Nanobody mutants against signal peptidase I

The target is signal peptidase I from an Acidimicrobiia bacterium, possibly a single domain of it: MSRLRLFLTAVSATVVGFLARYVARFEAVDASMAPTIRAGDYLVATRLTGSSSRSVPPSTLVVFPHPTEADMLLVKRVVAVAGDTVGIHGGRLSVNQTALAQPWAQGALAGKGDWKLGKGQMFVLSDNRTVDTADSRTFGPIDTRSGVWRVRFRYWPISRIGAIGD

The starting binder is this nanobody, numbered sequentially along the chain: QVQLVESGGGLVQPGGSLRLSCAASGFTISDHLMSWVRQAPGEGFEWVSSIFPGGKTVDGDSAKGRFTTSRDDAKNTLYLQMSNLQPEDTGVYYCATVMEDEGGQPEESWGQGTQVTVSS

In silico complex, binder last:
């Protein structure tokens, strides 16, 4: 499972802690998104508002609460949004009945199923398919009302600072 | 001692322009991630833009196409050129950086902010 820690800015603990809801920092703690995001990477993310699922660019990386595990945050890649259909068959991913290229993916796409995404939903997948991880193949689409953050860039370690999920 | 001091804020009419400055001391800004973050009255922080050590920039959604982030390495100063300003751009603008603490972990440093007011 991709686990993250939420870190708040501490310049003025009272002000920053109260007002951190629009931008946040996260630490990646596992390899489910490797090599895109490696354990020990620190990320900056911005909050998605409830109506913004349809405006999310393709391949956006998101941080969100695990649907059933309390106090667990995950980072995954959005491959489909509200109104889309998703199919996984024979190791192939299709969105709206069109094959989706996955240049970020490591390893074979396991599992099968079909999903229709409703309002506010996103379908998310791990980049690293060589490790046992949970994503929408396991828990289904996620809902933007659960508290979803769009990853904007990696800011630590210094040697790997840069944009991710453009 | 790390210090960041923002300046260049003020009152401007809608459609106008401003250039904000962030004078840095105690470190070399070209070696660090530098960011602009803003806070509207009664709102949370909004990430505006960042510039990486190599000079590449990344912009938040509200800044894209209107704001340009740059730095002058000789003056150790970060800039935000804002154009086509609108009332929703009103707020306090901060610059911030990330440093390594004694334990090898990231630690943030922030300036005091400069007020930008866009009003007719």
């Amino acid at each position: 499972m991709s686990r993250l820690r939420l870190f708040l800015t501490a310049v003025s603990a009272t002000v920053v802690g109260f007002l951190a809801r629009y931008v946040a920092r996260f630490e990646a703690v596992d390899a489910s998104m490797a090599p895109t995001i490696r354990a020990g990477d620190y990320l900056v993310a911005t909050r998605l508002t409830g109506s913004s699922s349809r405006s999310v660019p393709p391949s956006t990386l998101v941080v969100f609460p695990h649907p059933t595990e309390a106090d667990m945050l995950l980072v995954k890649r959005v491959v489909a949004v509200a109104g889309d259909t998703v199919g996984i068959h024979g190791g192939r991913l299709s969105v709206n009945q069109t094959a989706l290229a996955q240049p970020w993916a490591q390893g074979a796409l396991a599992g099968k199923g079909d999903w229709k995404l409703g309002k506010g939903q996103m379908f998310v997948l791990s980049d690293n398919r060589t490790v046992d991880t949970a994503d929408s193949r396991t828990f289904g689409p996620i809902d933007t009302r659960s508290g979803v953050w769009r990853v904007r860039f990696r800011y630590w370690p210094i040697s790997r600072i840069g944009a991710i999920g453009d | 001692q790390v210090q960041l001091v923002e300046s260049g804020g003020g009152l401007v009419q809608p459609g106008g322009s401003l250039r904000l400055s962030c004078a840095a001391s105690g470190f070399t800004i070209s070696d660090h991630l530098m960011s602009w973050v803003r806070q509207a009255p009664g709102e949370g922080f909004e990430w505006v833009s960042s510039i990486f050590p190599g000079g590449k920039t990344v912009d938040g959604d509200s800044a894209k196409g209107r704001f340009t982030t740059s730095r002058d390495d000789a003056k150790n100063t970060l800039y935000l050129q804002m154009s086509n300003l609108q009332p929703e751009d009103t707020g306090v603008y901060y610059c911030a950086t990330v440093m390594e603490d004694e334990g090898g972990q990231p630690e943030e440093s922030w300036g005091q902010g400069t007020q930008v007011t866009v009003s007719s």

No measurements lie behind this document; every structure and outcome is predicted.

1. Q: Should V98L+G104V be considered a gain-of-binding mutant of the starting design? A: No, it is predicted to lose a great deal of binding. In the binder's CDR3, V98 packs against the target's Y155 and W156, while G104 grazes W156. The mutant cannot be placed reliably on the target. Extra bulk or a stiffer backbone may be responsible, but the two mutations cannot be separated.

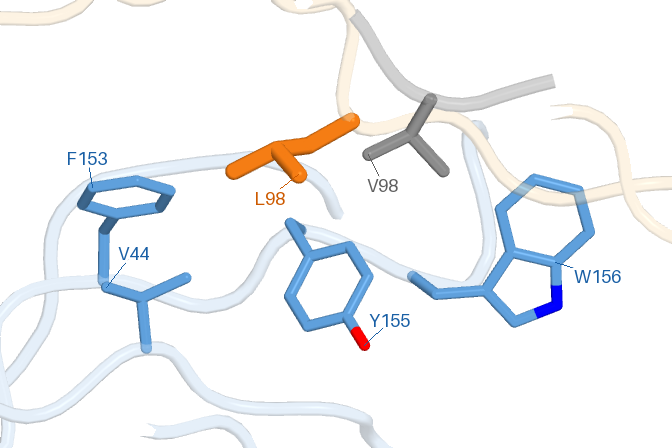
V98L overlaid on the earlier pose near target F153, Y155 and W156, with the old side chain gray, the new one orange and target residues blue. Each close-up shows one of several predicted models, with close polar atoms joined by dashes; some don't hold up in repeat predictions, and the text doesn't count them.

2. Q: Does F52T+V98I+Q105G weaken or strengthen binding to the target? A: It weakens predicted binding. F52, in CDR2, lies against the target's F153, I161 and G162, and Q105, in CDR3, hydrogen-bonds to its Y42. The mutant gives up an aromatic ring and an amide while slightly enlarging residue 98. Its placement is uncertain, so the contacts do not reveal which change matters.

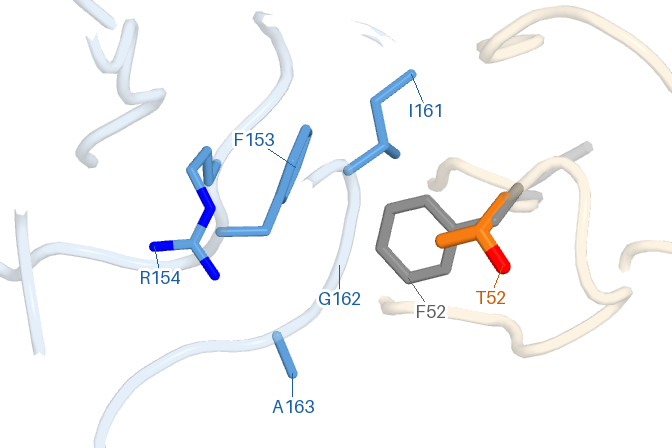
F52T beside target F153, I161 and G162.

3. Q: Is my colleague right that F52T+G104I binds more poorly than the running best? A: Yes, far more poorly in the prediction, and no dependable binding arrangement emerges. Position 104, next to the target's W156, has now twice received a branched side chain in a much weaker mutant. The loop may need glycine's flexibility, though neither mutation at 104 comes alone.

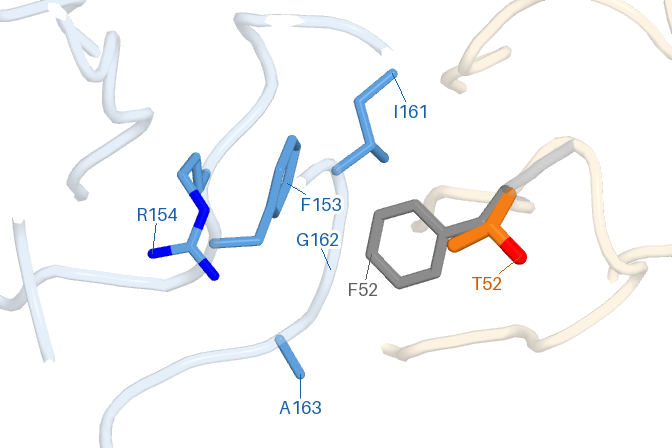
F52T overlaid on the earlier pose near target F153, I161 and G162.

4. Q: Does P106A hurt the binder's binding? A: Yes, predicted binding suffers badly. P106, in CDR3, rests against the target's Y42 and W156, and with alanine the complex is no longer well defined. Proline presents a nonpolar ring to aromatic faces and also restrains the backbone, so this single mutation probably sacrifices both packing and loop shape.

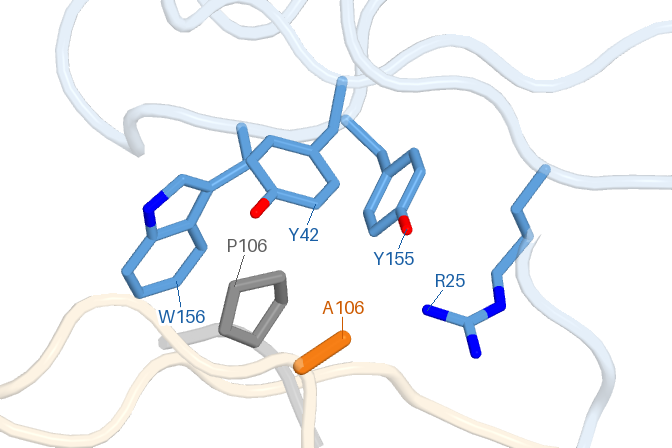
P106A overlaid on the earlier pose near target Y42, Y155 and W156.

5. Q: Does F52R count as a gain-of-binding mutant? A: No, it loses binding in the model. The binder sits differently, with R52 touching the target's I158 in place of the F153, I161 and G162 that phenylalanine covered. A long, charged side chain is probably a poor match for that nonpolar patch.

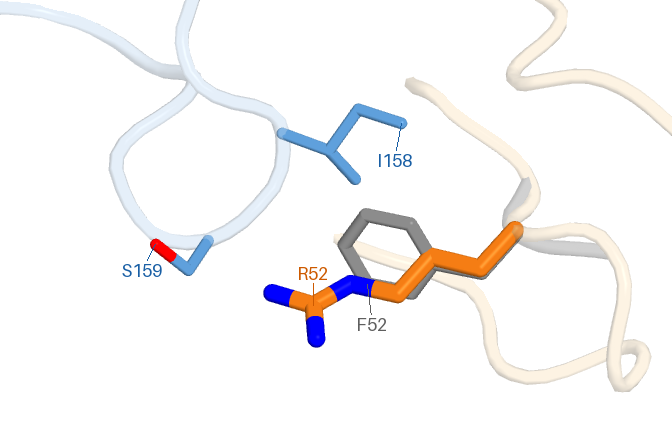
F52R near target I158 and S159, with the old binder overlaid on the new pose.

6. Q: Is binding weakened or strengthened by S50R+M99L+P106T? A: It is predicted to be greatly weakened, with no trustworthy placement. The small S50 of CDR2 sits against the target's F153, where arginine may not fit, and M99 in CDR3 only brushes W156. Losing P106 from beside the target's Y42 and W156 could be enough by itself, as mutant 4 suggests.

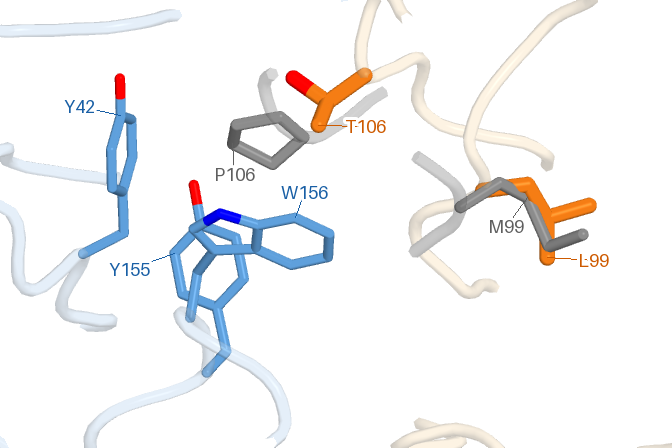
P106T and M99L overlaid on the earlier pose near target Y42, Y155 and W156.

7. Q: My colleague thinks L33Y+F52L binds more poorly than the running best; do you agree? A: Yes, the computed loss is large. L33, in CDR1, contacts the target's F153 and Y155, and F52 shares F153 with it. Tyrosine may crowd this spot while leucine reshapes the neighboring surface, but the mutant's position is too uncertain to tell.

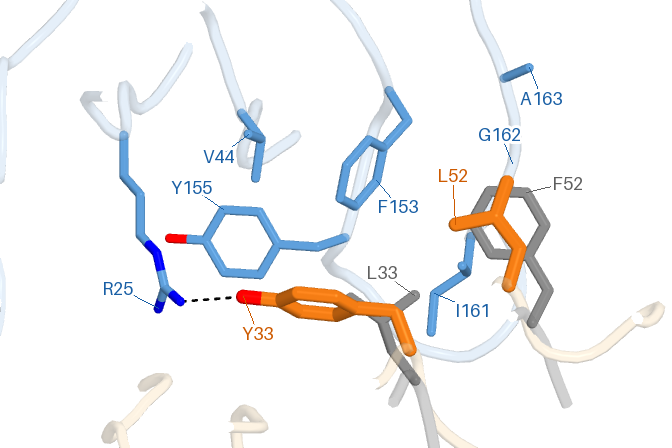
F52L and L33Y near target F153, Y155, I161 and G162.

8. Q: Does S50K+V58A+V98P hurt binding? A: Yes, severely, according to the prediction, and the binder finds no settled position. The CDR2 residues S50 and V58 both touch the target's F153; one gains a long, charged side chain and the other shrinks. Proline at 98 may also distort the backbone beside the target's Y155 and W156. Any of these could contribute.

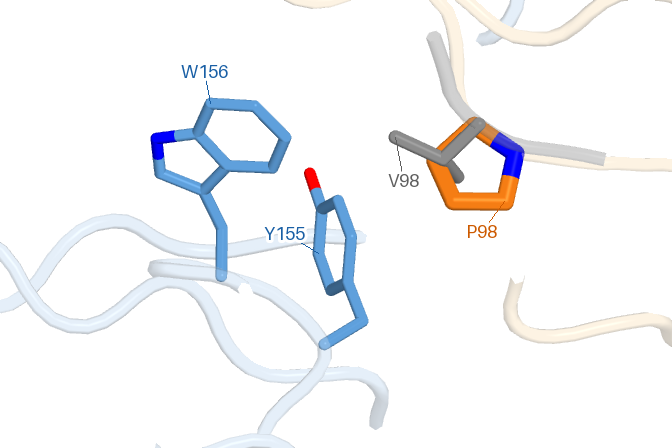
V98P overlaid on the earlier pose near target Y155 and W156.

9. Q: Should P106Q be considered a gain-of-binding mutant? A: No, it is expected to lose much of its binding. Proline's fit against the target's Y42 and W156 gives way to an ill-defined complex. Neither small alanine nor longer, polar glutamine can stand in for it, which points to the ring itself as the useful feature.

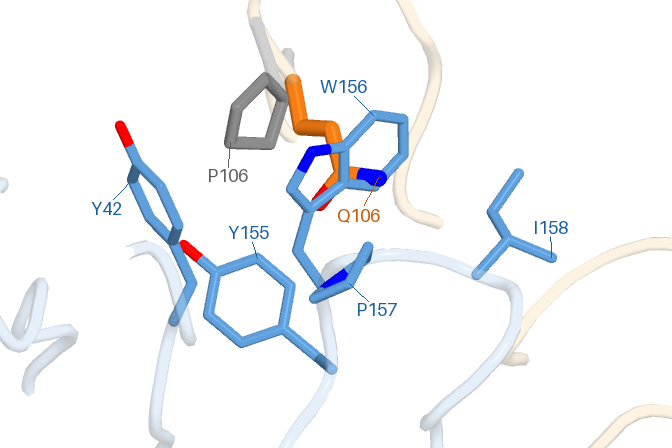
P106Q overlaid on the earlier pose near target Y42, Y155 and W156.

10. Q: Does D31E+V98I+Q105G weaken or strengthen binding? A: It strengthens predicted binding and becomes the running best, carrying all three mutations forward. D31, in CDR1, has no lasting contact, whereas E31 just reaches the target's I158. I98 keeps valine's contacts with the target's Y155 and W156 and offers a little more nonpolar surface. G105 gives up the hydrogen bond to the target's Y42 and skims W156, so that bond appears dispensable. Mutant 2 shares two of these mutations, but also differs at both 31 and 52, so no single change can be credited.

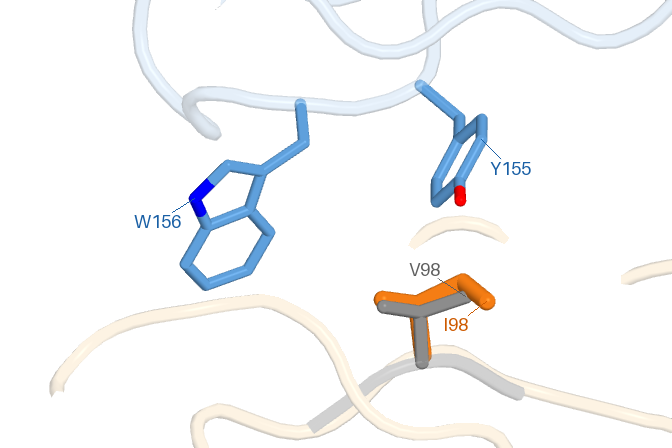
V98I beside target Y155 and W156.

11. Q: Is it true, as my colleague thinks, that L33Q+S50R+F52L binds more poorly than the running best? A: Your colleague is right, by a wide predicted margin. L33 now touches the target's I161 as well as F153 and Y155, and S50 and F52 also meet F153. The mutant has no reliable placement, plausibly because an amide and a charge are brought against a hydrophobic surface.

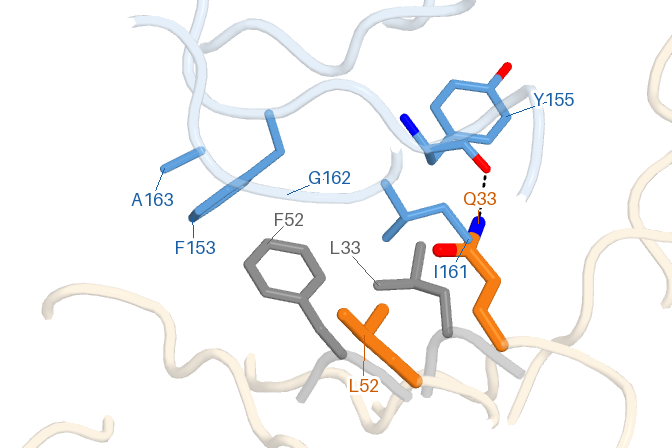
F52L and L33Q near target F153, Y155 and I161.

12. Q: Does M99L+E100N hurt binding? A: Yes, modelled binding falls sharply and the arrangement becomes uncertain. In CDR3, E100 packs against the target's W156, which M99 touches only lightly. Asparagine is shorter and uncharged, and leucine branches where methionine is flexible. Either could disturb the loop's fit around the tryptophan.

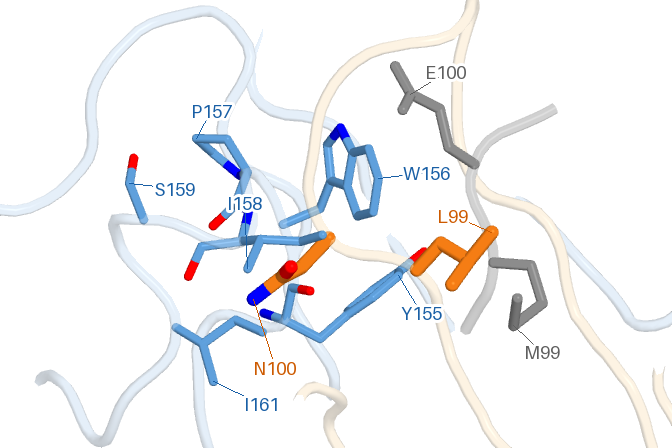
E100N and M99L overlaid on the earlier pose near target Y155, W156 and I158.

13. Q: Is V58L a gain-of-binding mutant? A: Yes, it gains predicted binding and is kept as the running best. V58 contacts only the target's F153, while L58 retains that contact and extends to R152. The longer hydrophobic side chain probably covers more of this strand, enough to outweigh a lost contact between the binder's P53 and the target's I161.

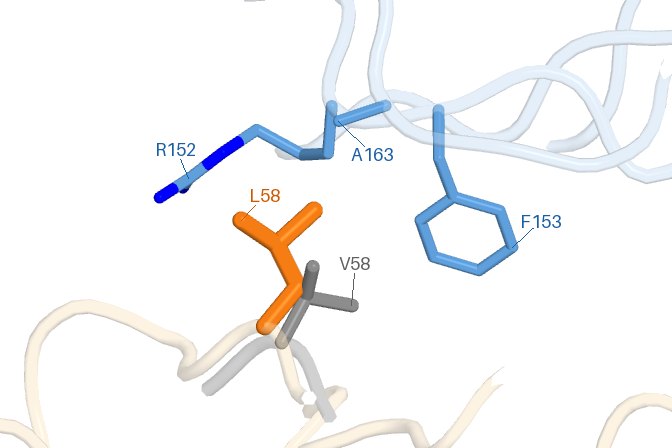
V58L beside target R152, F153 and A163.

14. Q: Does G105E+P106Q weaken or strengthen binding? A: It weakens it greatly in the prediction, leaving no convincing complex. In the running best, P106 lies against the target's Y42, Y155 and W156, with G105 at the edge of W156. P106Q is already costly alone in mutant 9, so little can be learned about glutamate at 105.

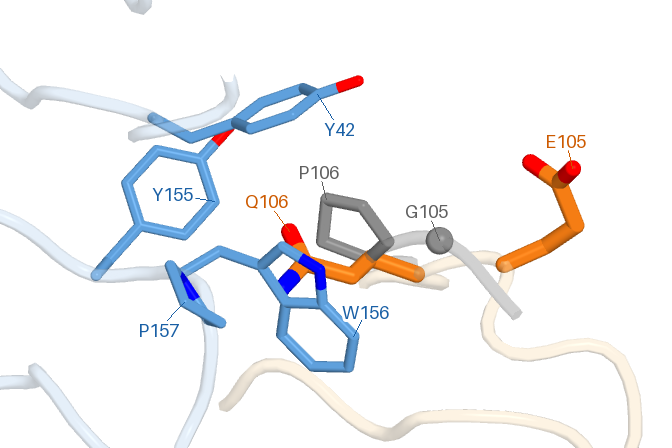
P106Q and G105E overlaid on the earlier pose near target Y42, Y155 and W156.

15. Q: My colleague expects K56F+G103N+P106E to bind more poorly than the running best; what is your opinion? A: The prediction agrees, with a large loss and an unresolved placement. K56, in CDR2, just brushes the target's A163, and G103, in CDR3, makes no persistent contact. The likeliest cause is swapping P106 for a charged residue among three target aromatics, although the other mutations may add to it.

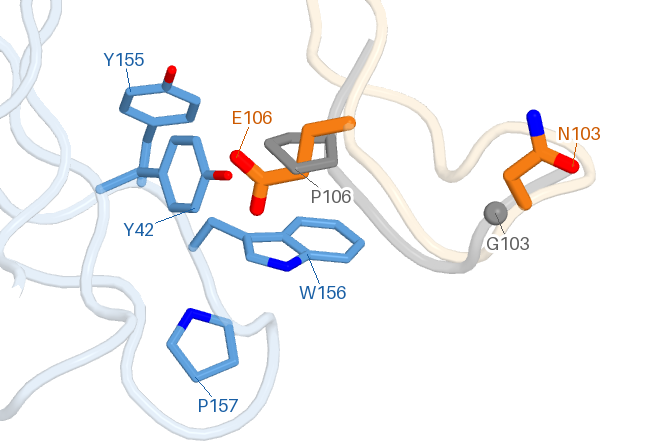
P106E and G103N overlaid on the earlier pose near target Y42, Y155 and W156.

16. Q: Does S35K hurt binding? A: Yes, the computed damage is large, and the binder can no longer be positioned with confidence. S35, in CDR1, has no consistent target contact, so lost contacts do not explain this. The position commonly faces inward in nanobodies, and lysine may disrupt the packing beneath the binding surface.

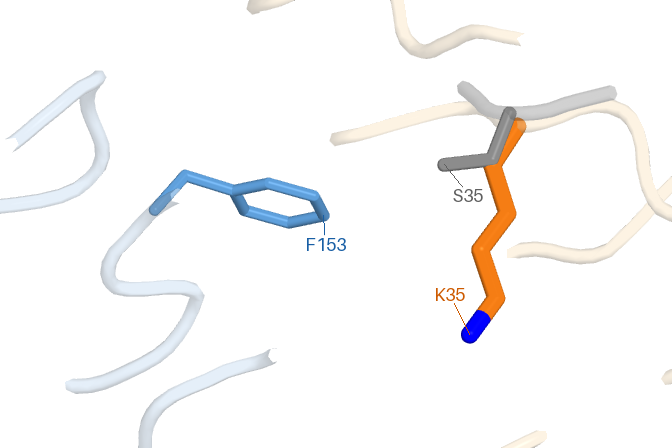
S35K near target F153.

17. Q: Should F52T+D101N be considered a gain-of-binding mutant? A: Yes, it is predicted to gain binding, and both mutations join the running best. Of the target's F153, I161 and G162, which F52 covers, T52 keeps only I161. The binder's P53 regains its contact with I161, while S50 loses its contact with F153. Position 101, in CDR3, has no stable target contact before or after. The smaller threonine may let CDR2 settle differently, but the contacts do not clearly explain the gain. F52T also appears in the weaker mutants 2 and 3, so its effect may depend on the surrounding sequence.

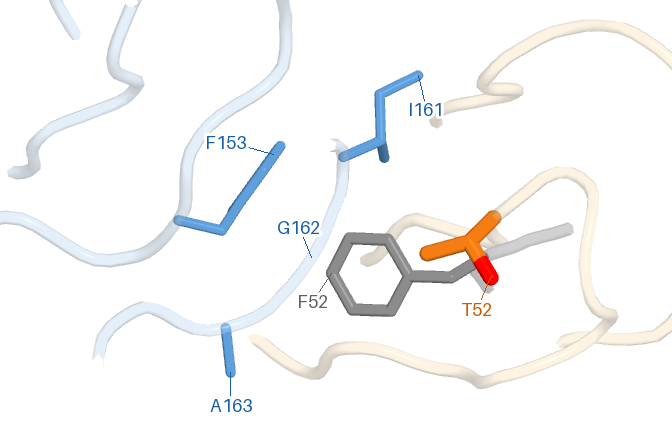
F52T beside target F153, I161 and G162.

The best design overall carries D31E+F52T+V58L+V98I+D101N+Q105G. It is predicted to bind far better than the starting design, with moderate confidence in its interface.

Its sequence is: QVQLVESGGGLVQPGGSLRLSCAASGFTISEHLMSWVRQAPGEGFEWVSSITPGGKTLDGDSAKGRFTTSRDDAKNTLYLQMSNLQPEDTGVYYCATIMENEGGGPEESWGQGTQVTVSS

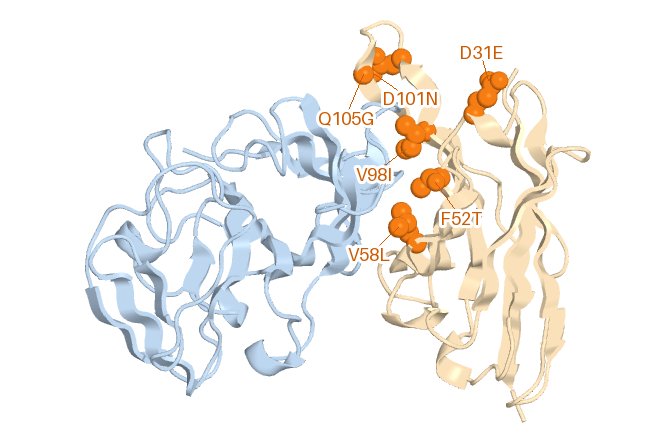
The whole final complex, with the target pale blue, the binder pale orange and the side chains that differ from the start as orange spheres.

The predictions favor a binder that covers two neighboring aromatic patches on this target with nonpolar side chains. Around the target's F153, they favor L33, the framework residue W47 and L58, where leucine improves on valine as a single change. The adjacent target I161 is met by L33, T52 and P53, so an aromatic ring at 52 is not essential. At the target's Y155 and W156, they favor I98 and P106, with E100 also resting on W156 and the proline reaching the target's Y42.

Around these patches, the final model pairs opposite charges: binder E43 with target R21, D61 with R152, E108 with R25, and K56 with D166. Binder E43 also hydrogen-bonds to target Y22, and binder W110 touches target T9. None of these contacts is tested in isolation.

The clearest things to avoid, on these predictions, are replacing the binder's P106, putting lysine at 35 and putting arginine at 52. Long, positively charged residues at 50, branched ones at 104, and changes to L33, M99 or E100 also look unfavorable, though that evidence comes only from combined mutations.